# A nanobody against phenol hydroxylase P5 protein

An arginine in a surface loop marks this site on phenol hydroxylase P5 protein from Bacillota, with a phenylalanine on one side and a short helix on the other. The binder is a 117-residue nanobody. All structures and binding changes here are computer predictions, not laboratory observations.

Target: MTIKVNFKKSDKIVEVFSGRSLLSIARESNVFIPSPCGGNARCGGCRVKILEGNDLEDISAEEYLRLKDEEIEKGFRLACSYIVKEDIEVEV

Starting nanobody: QVQLQESGGGLVQPGGSLRLSCAASGSGTSGVHLGWYRQAPGKQREPVAISYVDGSTGYAEPVKGRFTISRDNAQNKVYLQMNSLKPEDTAVYYCWLEDVLRGGVSWGQGTQVTVSS

Predicted complex (target, then binder):
Amino acid sequence: MTIKVNFKKSDKIVEVFSGRSLLSIARESNVFIPSPCGGNARCGGCRVKILEGNDLEDISAEEYLRLKDEEIEKGFRLACSYIVKEDIEVEV
Amino acid sequence: QVQLQESGGGLVQPGGSLRLSCAASGSGTSGVHLGWYRQAPGKQREPVAISYVDGSTGYAEPVKGRFTISRDNAQNKVYLQMNSLKPEDTAVYYCWLEDVLRGGVSWGQGTQVTVSS
């Protein structure tokens, strides 16, 4: 199944296969997301804001450790830990 | 650093078949998604097929039932069997790899597939 990712600030909409990490999709699309640890899912530096389609049922343990409850409520996620299964709109 | 090299493209008549191959070098194909994208002139590059790290596969709707992806991790290769080819399948086909742990993506140089009478 393919899905669409809308990178709002970059005005890019890309069609990709579902089940891939948001960080890898951004990199393939030439959209820069900070990744201080090189994408090793350990640093919490890959914060993005999901504007539409946020998958709140699959928030990872790493995300709970590194994001405050208020940040999660506002739609912040870690791109390296976010597996994209449905269409989303993302602010980087 | 992974290097990807495609082969098997060419000119074929509508209804024909081609088999694309892609060899990966630099690091193995365990721990990666592998796949194929294509780009026709004047169009955005689009997904064709994926072999997920767990061995499952996915296909874009226009190619379902006609294309089959397979991988050989022992030889570090991925293949695309393309049957019942149509003129709209004409594109440069790119081998593609995603390192699942690091989120890194690598692309091949592309191989031209042309479906024409």

Numbering is sequential along each chain, with no antibody scheme. Mutations always belong to the nanobody, and target residues are labelled as such. Each trial is compared with the reference, the best design so far.

## CDR2 and the central arginine

Trial 1. I50 rests against target F17 and R20, while the backbone of R102 hydrogen-bonds to target R27. What does I50Y+R102S do?

Result: The variant is predicted to bind far worse and has no reliable pose. Tyrosine may crowd the space at position 50, though R102S could also contribute.

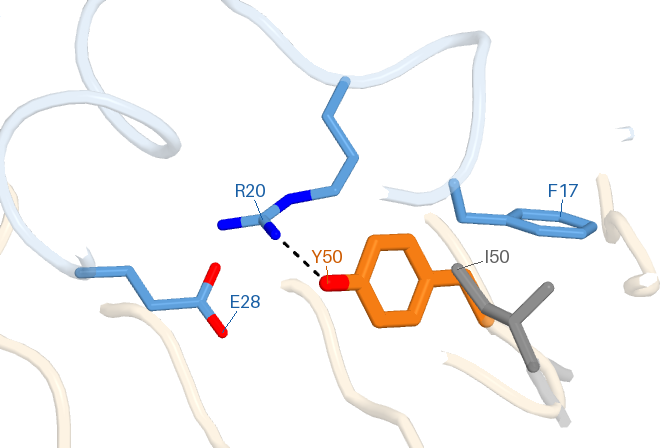
I50Y near target F17, R20 and E28, with the old side chain gray, the new one orange and target residues blue. Here and below, any dashes link polar atoms that lie close in one sampled model; some don't hold up in repeat predictions, and the text doesn't count them.

Trial 2. H33 grazes target G19 and R20, L101 grazes target G39 and N40, and G104 grazes target R27. How does H33Y+I50W+L101I+G104D fare?

Result: It is predicted to destabilize the complex severely, leaving the docking uncertain. Added bulk beside target R20 is one possible cause.

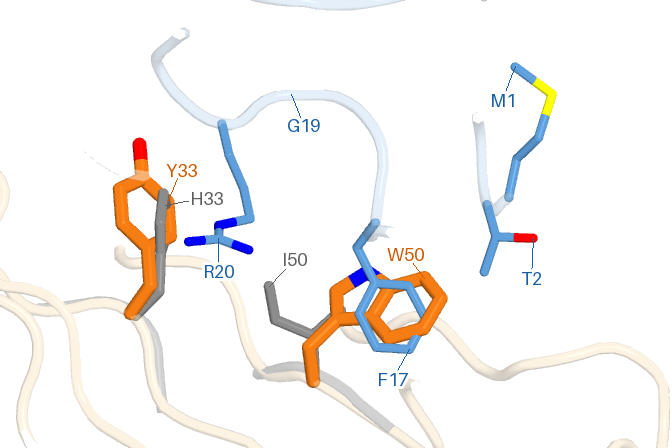
H33Y+I50W overlaid on the reference pose, near target F17, G19 and R20.

Trial 3. Y52 lies against target S18 and hydrogen-bonds to its backbone, and G58 only brushes target F17. What follows from Y52L+G58K?

Result: Predicted binding is far worse, with no dependable pose. Leucine's side chain cannot hydrogen-bond, which may be part of the cost.

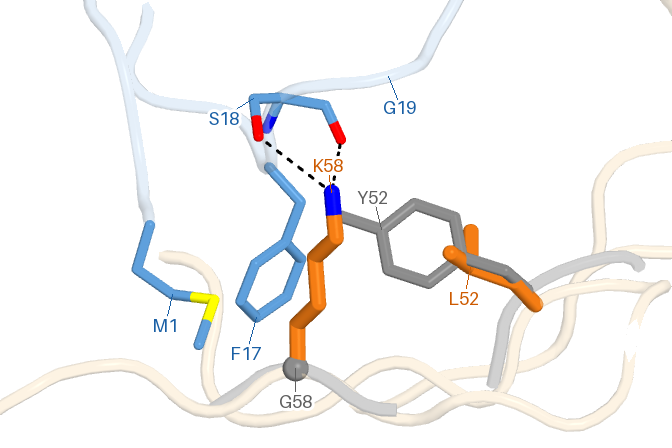
Y52L+G58K near target M1, F17, S18 and G19.

Trial 4. W96 packs against target R20 and hydrogen-bonds to target E28, while E98 forms a salt bridge with target R20 and a hydrogen bond with target S24. What about I50W+Y52L+W96Q+E98W?

Result: This set is predicted to bind much worse and cannot be placed confidently. It probably dismantles the aromatic and acidic surroundings that suit an arginine.

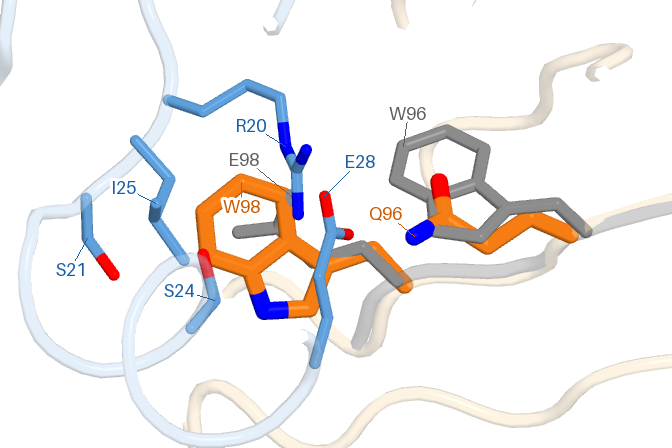
W96Q+E98W overlaid on the reference pose, near target R20, S24 and E28.

## CDR3 and the edges of the site

Trial 5. G103 lightly touches target S24 and R27, and V105 sits against target E28. What does G103L+V105P change?

Result: Predicted binding stays about the same, and the reference stands. L103 reaches target R27 and G38, and P105 still meets target E28. However, E98 loses its packing on target S24 and R102 its backbone bond, so gains and losses may cancel.

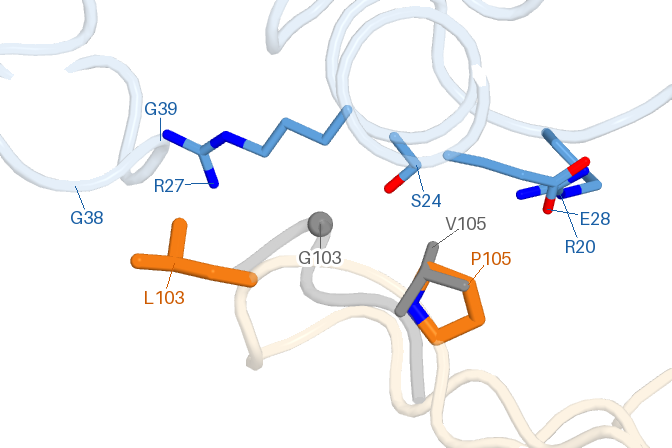
G103L+V105P near target S24, R27, E28 and G38.

Trial 6. Y52 and G58 face target S18 and F17, while L101 and R102 lie near target N40 and R27. How does Y52R+G58E+L101E+R102E compare?

Result: The variant is predicted to bind worse. R52 and E102 preserve the existing hydrogen bonds, and E58 adds one to the backbone of target M1 while contacting target F17. Packing on target S18 is lost, but the contacts do not clearly explain the decline.

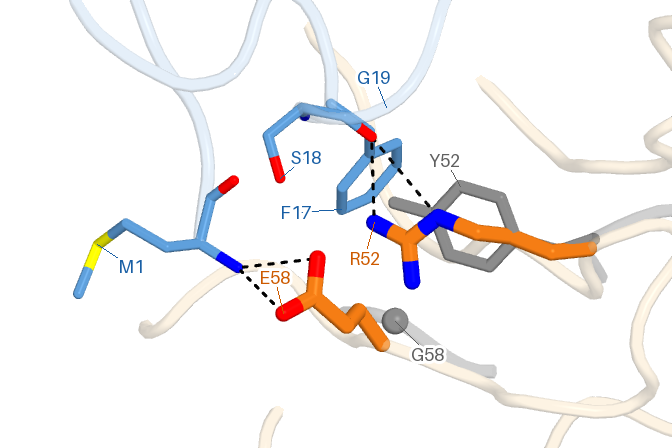
Y52R+G58E near target M1, F17 and S18.

Trial 7. I50 and W96 both press on target R20, whereas L101 and G103 make only glancing contacts. What is the effect of I50V+W96Y+L101Y+G103N?

Result: These mutations are predicted to destabilize the complex. N103 hydrogen-bonds to target S21 and the backbones of target G39 and C80. Yet V50 no longer reaches target R20, Y96 hardly does, and the bonds from position 96 to target E28 and from R102 to target R27 disappear. Those losses probably outweigh the gains.

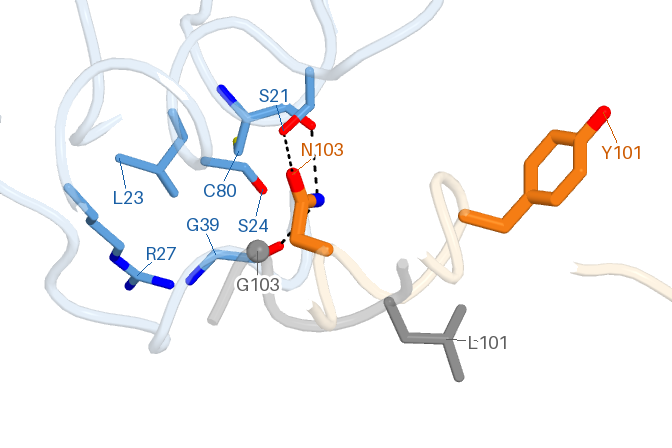
G103N+L101Y near target S21, G39 and C80.

Trial 8. Y59 skims target M1 and F17, I50 and W96 flank target R20, and G103 is near target R27. What happens with I50R+Y59W+W96E+G103D?

Result: Much worse binding is predicted, and no pose is trustworthy. R50 could be repelled by target R20, and E96 by target E28.

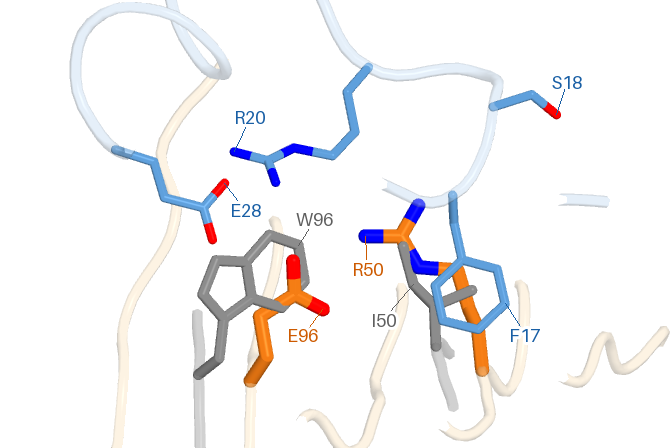
I50R+W96E near target F17, R20 and E28.

Trial 9. L101 has only a faint contact with target G39 and N40. Does L101I matter?

Result: The prediction is essentially unchanged, so the reference stays. Isoleucine is just as peripheral, suggesting that branching matters little here.

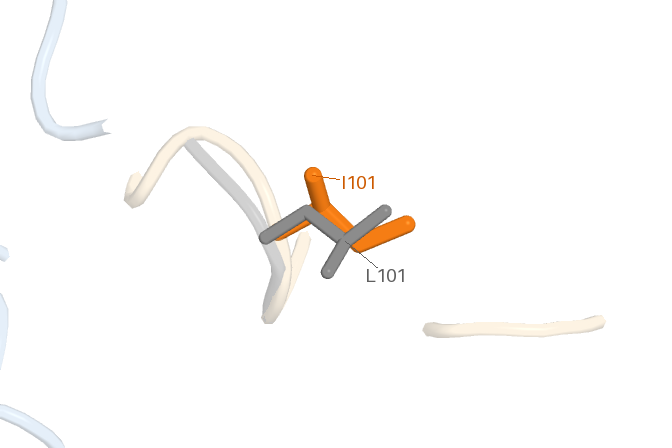
L101I, with no target residue close enough to draw.

## CDR3 facing target R20 and S24

Trial 10. E98 pairs with target R20 and S24, and R102 bonds through its backbone to target R27. How does E98Q+R102T do?

Result: The pair is predicted to bind far worse, with no settled pose. Glutamine has glutamate's shape without its charge, so the missing salt bridge is a likely cause, although R102T is not tested separately.

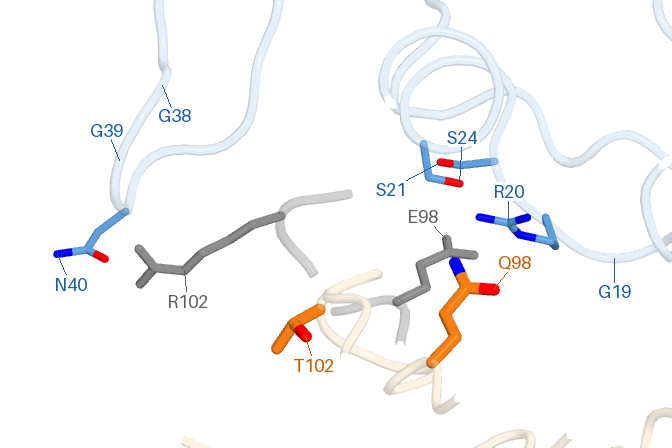
E98Q+R102T near target R20, S24 and G39.

Trial 11. I50, W96 and E98 surround target R20, with G103 close to target R27. What comes of I50V+W96K+E98T+G103W?

Result: The set is predicted to destabilize the complex greatly, and its placement is unreliable. Removing the acid while adding a lysine plausibly makes this region unwelcoming to arginine.

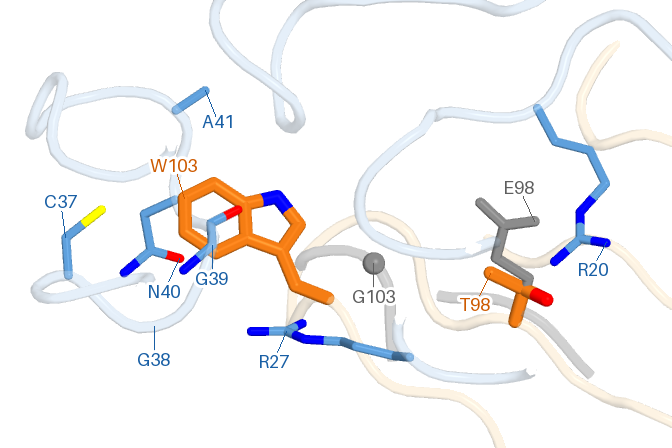
E98T+G103W overlaid on the reference pose, near target R20, R27 and G39.

Trial 12. E98 bonds to target R20 and S24, while L101 sits at the rim by target G39 and N40. What does E98D+L101E do?

Result: This variant is predicted to bind better and becomes the reference. The shorter D98 keeps the salt bridge and hydrogen bond but stops packing on target S24, and E101 merely brushes target G38 and N40. These contacts do not explain the gain, and neither mutation can take sole credit.

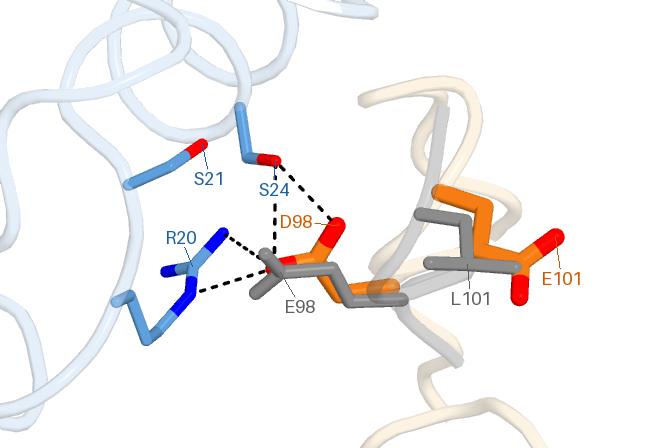
E98D+L101E near target R20, S21 and S24.

## The loops around target F17 to E28

Trial 13. In the reference, Y52 bonds to the backbone of target S18 and rests on target G19, and the G103 backbone bonds to target R27. H33 and G58 lightly touch target R20 and F17, respectively. How does H33W+Y52I+G58V+G103E fare?

Result: It is predicted to bind far worse, without a credible pose. Losing the Y52 hydrogen bond may contribute, as may crowding by the enlarged side chains.

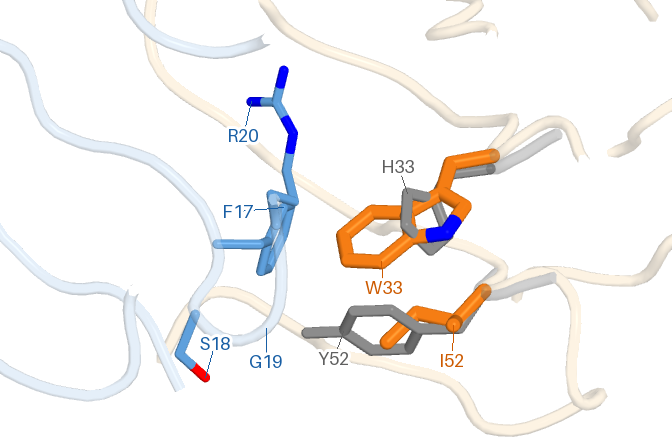
H33W+Y52I overlaid on the reference pose, near target S18, G19 and R20.

Trial 14. Y52 offers a ring to target G19 and a hydrogen bond to target S18. What does Y52W alone do?

Result: Tryptophan is predicted to bind worse. It spreads over target F17, S18, G19 and R20 but loses the hydrogen bond. Broader packing apparently does not replace that well-placed polar contact.

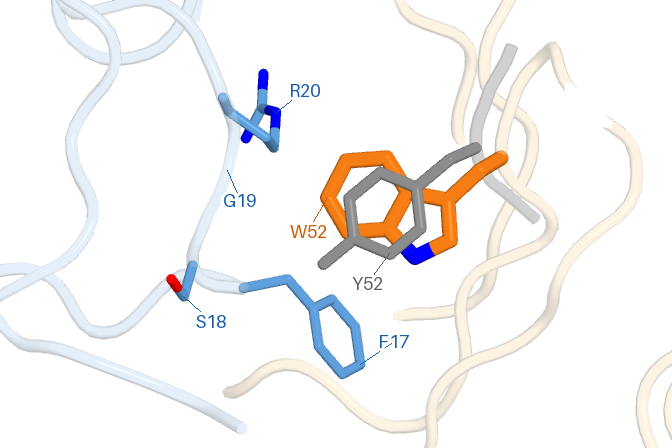
Y52W near target F17, S18, G19 and R20.

Trial 15. D98 bonds to target R20 and S24, D99 has no lasting target contact, E101 skims target G38 and N40, and V105 meets target E28. What about D98E+D99Q+E101S+V105H?

Result: The combination is predicted to destabilize the complex. H105 contacts target R27 and E28, while Q99 and S101 contribute little contact. E98 keeps the salt bridge but loses the bond to target S24 and approaches the like-charged target E28. That placement may be the cost, rather than glutamate itself.

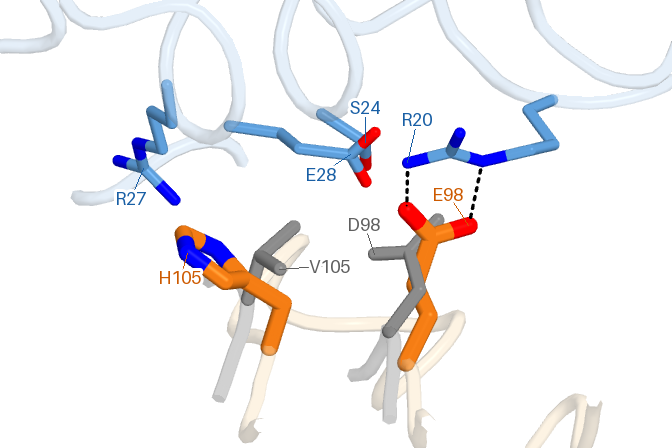
D98E+V105H near target R20, S24, R27 and E28.

Trial 16. I50 packs against target F17 and R20, G58 and Y59 graze target F17, and V105 touches target E28. How does I50H+G58S+Y59I+V105Q compare?

Result: Predicted binding is far worse, and the pose is unresolved. A polar histidine may suit target F17 poorly, but the mutations cannot be separated.

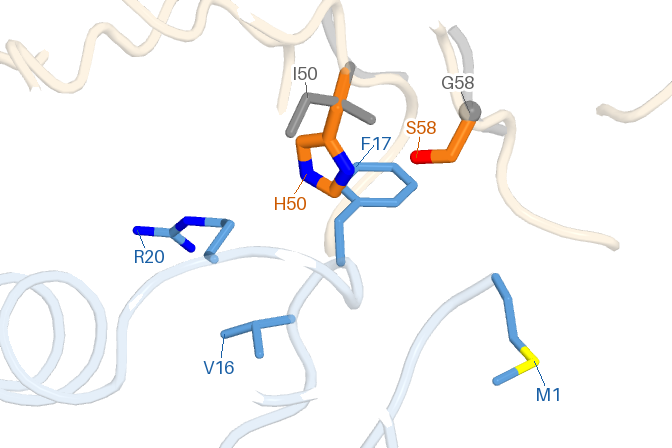
I50H+G58S overlaid on the reference pose, near target V16, F17 and R20.

## The CDR3 tip and CDR1

Trial 17. G103 has no side chain and bonds to target R27 through its backbone. What does G103F do?

Result: It is predicted to stabilize the complex and is carried forward. F103 retains the backbone bond and packs against target S21, L23, R27, G39 and C80. The ring probably fills a partly hydrophobic recess that glycine leaves empty.

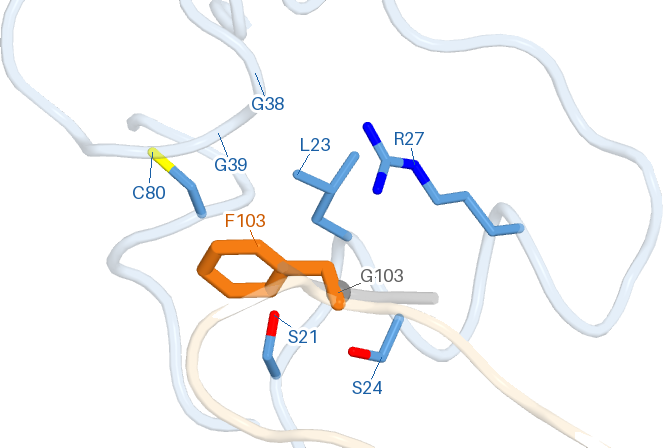
G103F near target S21, L23, R27, G39 and C80.

Trial 18. V32 in CDR1 makes no persistent target contact. Does V32L make a difference?

Result: No appreciable change is predicted, and the mutation is not kept. Leucine also stays clear of the target, which likely explains this.

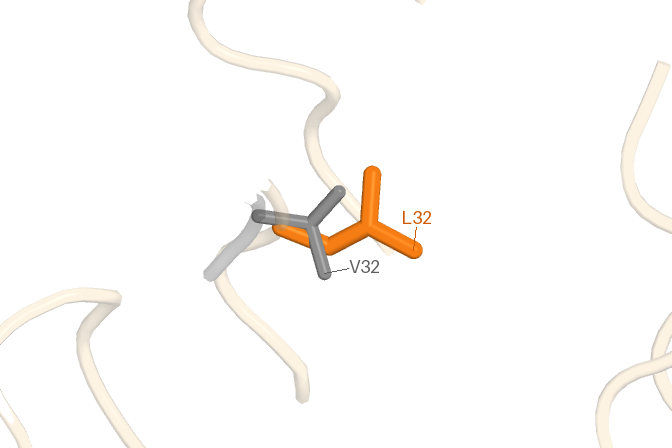
V32L, with no target residue within drawing range.

Trial 19. G31 and G104 lack steady target contacts, D98 bonds to target R20 and S24, and E101 just reaches target N40. What follows from G31E+D98E+E101L+G104A?

Result: The variant is predicted to bind better and becomes the reference. E98 keeps both bonds and packs on target S24, which A104 grazes and V105 stops packing against. E31 and L101 have no steady contact. A closer fit at position 98 or a stiffer loop might help, but no single cause is isolated.

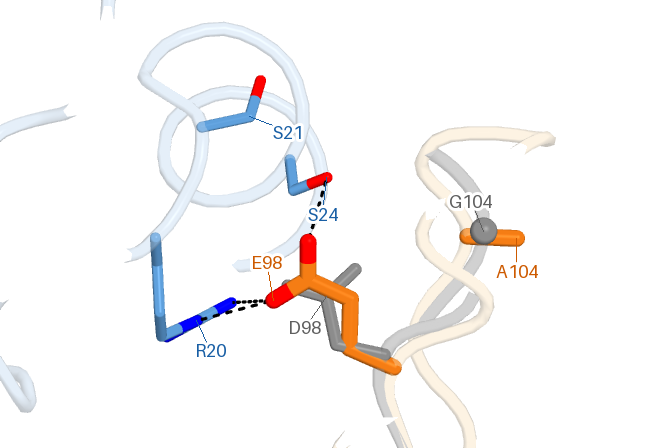
D98E+G104A near target R20, S21 and S24.

## The whole interface

The best design comes from trial 19. With positions 98 and 101 back to their original residues, it differs from the start by G31E+G103F+G104A. It has a confidently modelled interface and is predicted to bind far better than the starting nanobody.

Final nanobody: QVQLQESGGGLVQPGGSLRLSCAASGSGTSEVHLGWYRQAPGKQREPVAISYVDGSTGYAEPVKGRFTISRDNAQNKVYLQMNSLKPEDTAVYYCWLEDVLRFAVSWGQGTQVTVSS

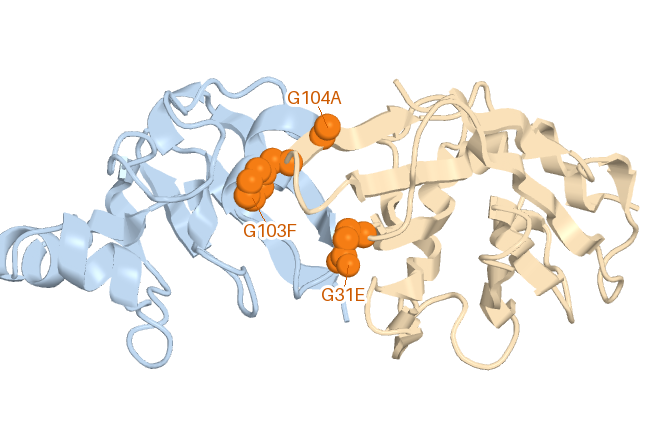
The final complex, with the target pale blue, the binder pale orange and side chains that differ from the start as orange spheres.

The predictions favor an acid at position 98, either aspartate or glutamate, that reaches both target R20 and S24. Beside it, they favor W96, which packs on target R20 and hydrogen-bonds to target E28. Single mutations give the clearest support for phenylalanine at 103, against target L23 and C80, and for tyrosine over tryptophan at 52, by the backbone of target S18.

Nonpolar P47 and I50 cover target F17, V105 and W107 meet target E28, and the backbone at 102 and 103 bonds to target R27. Positions 32 and 101 tolerate conservative swaps. The predictions argue against removing the charge at 98, replacing W96, or putting bulky or polar residues at 50, although those warnings all come from combined mutations.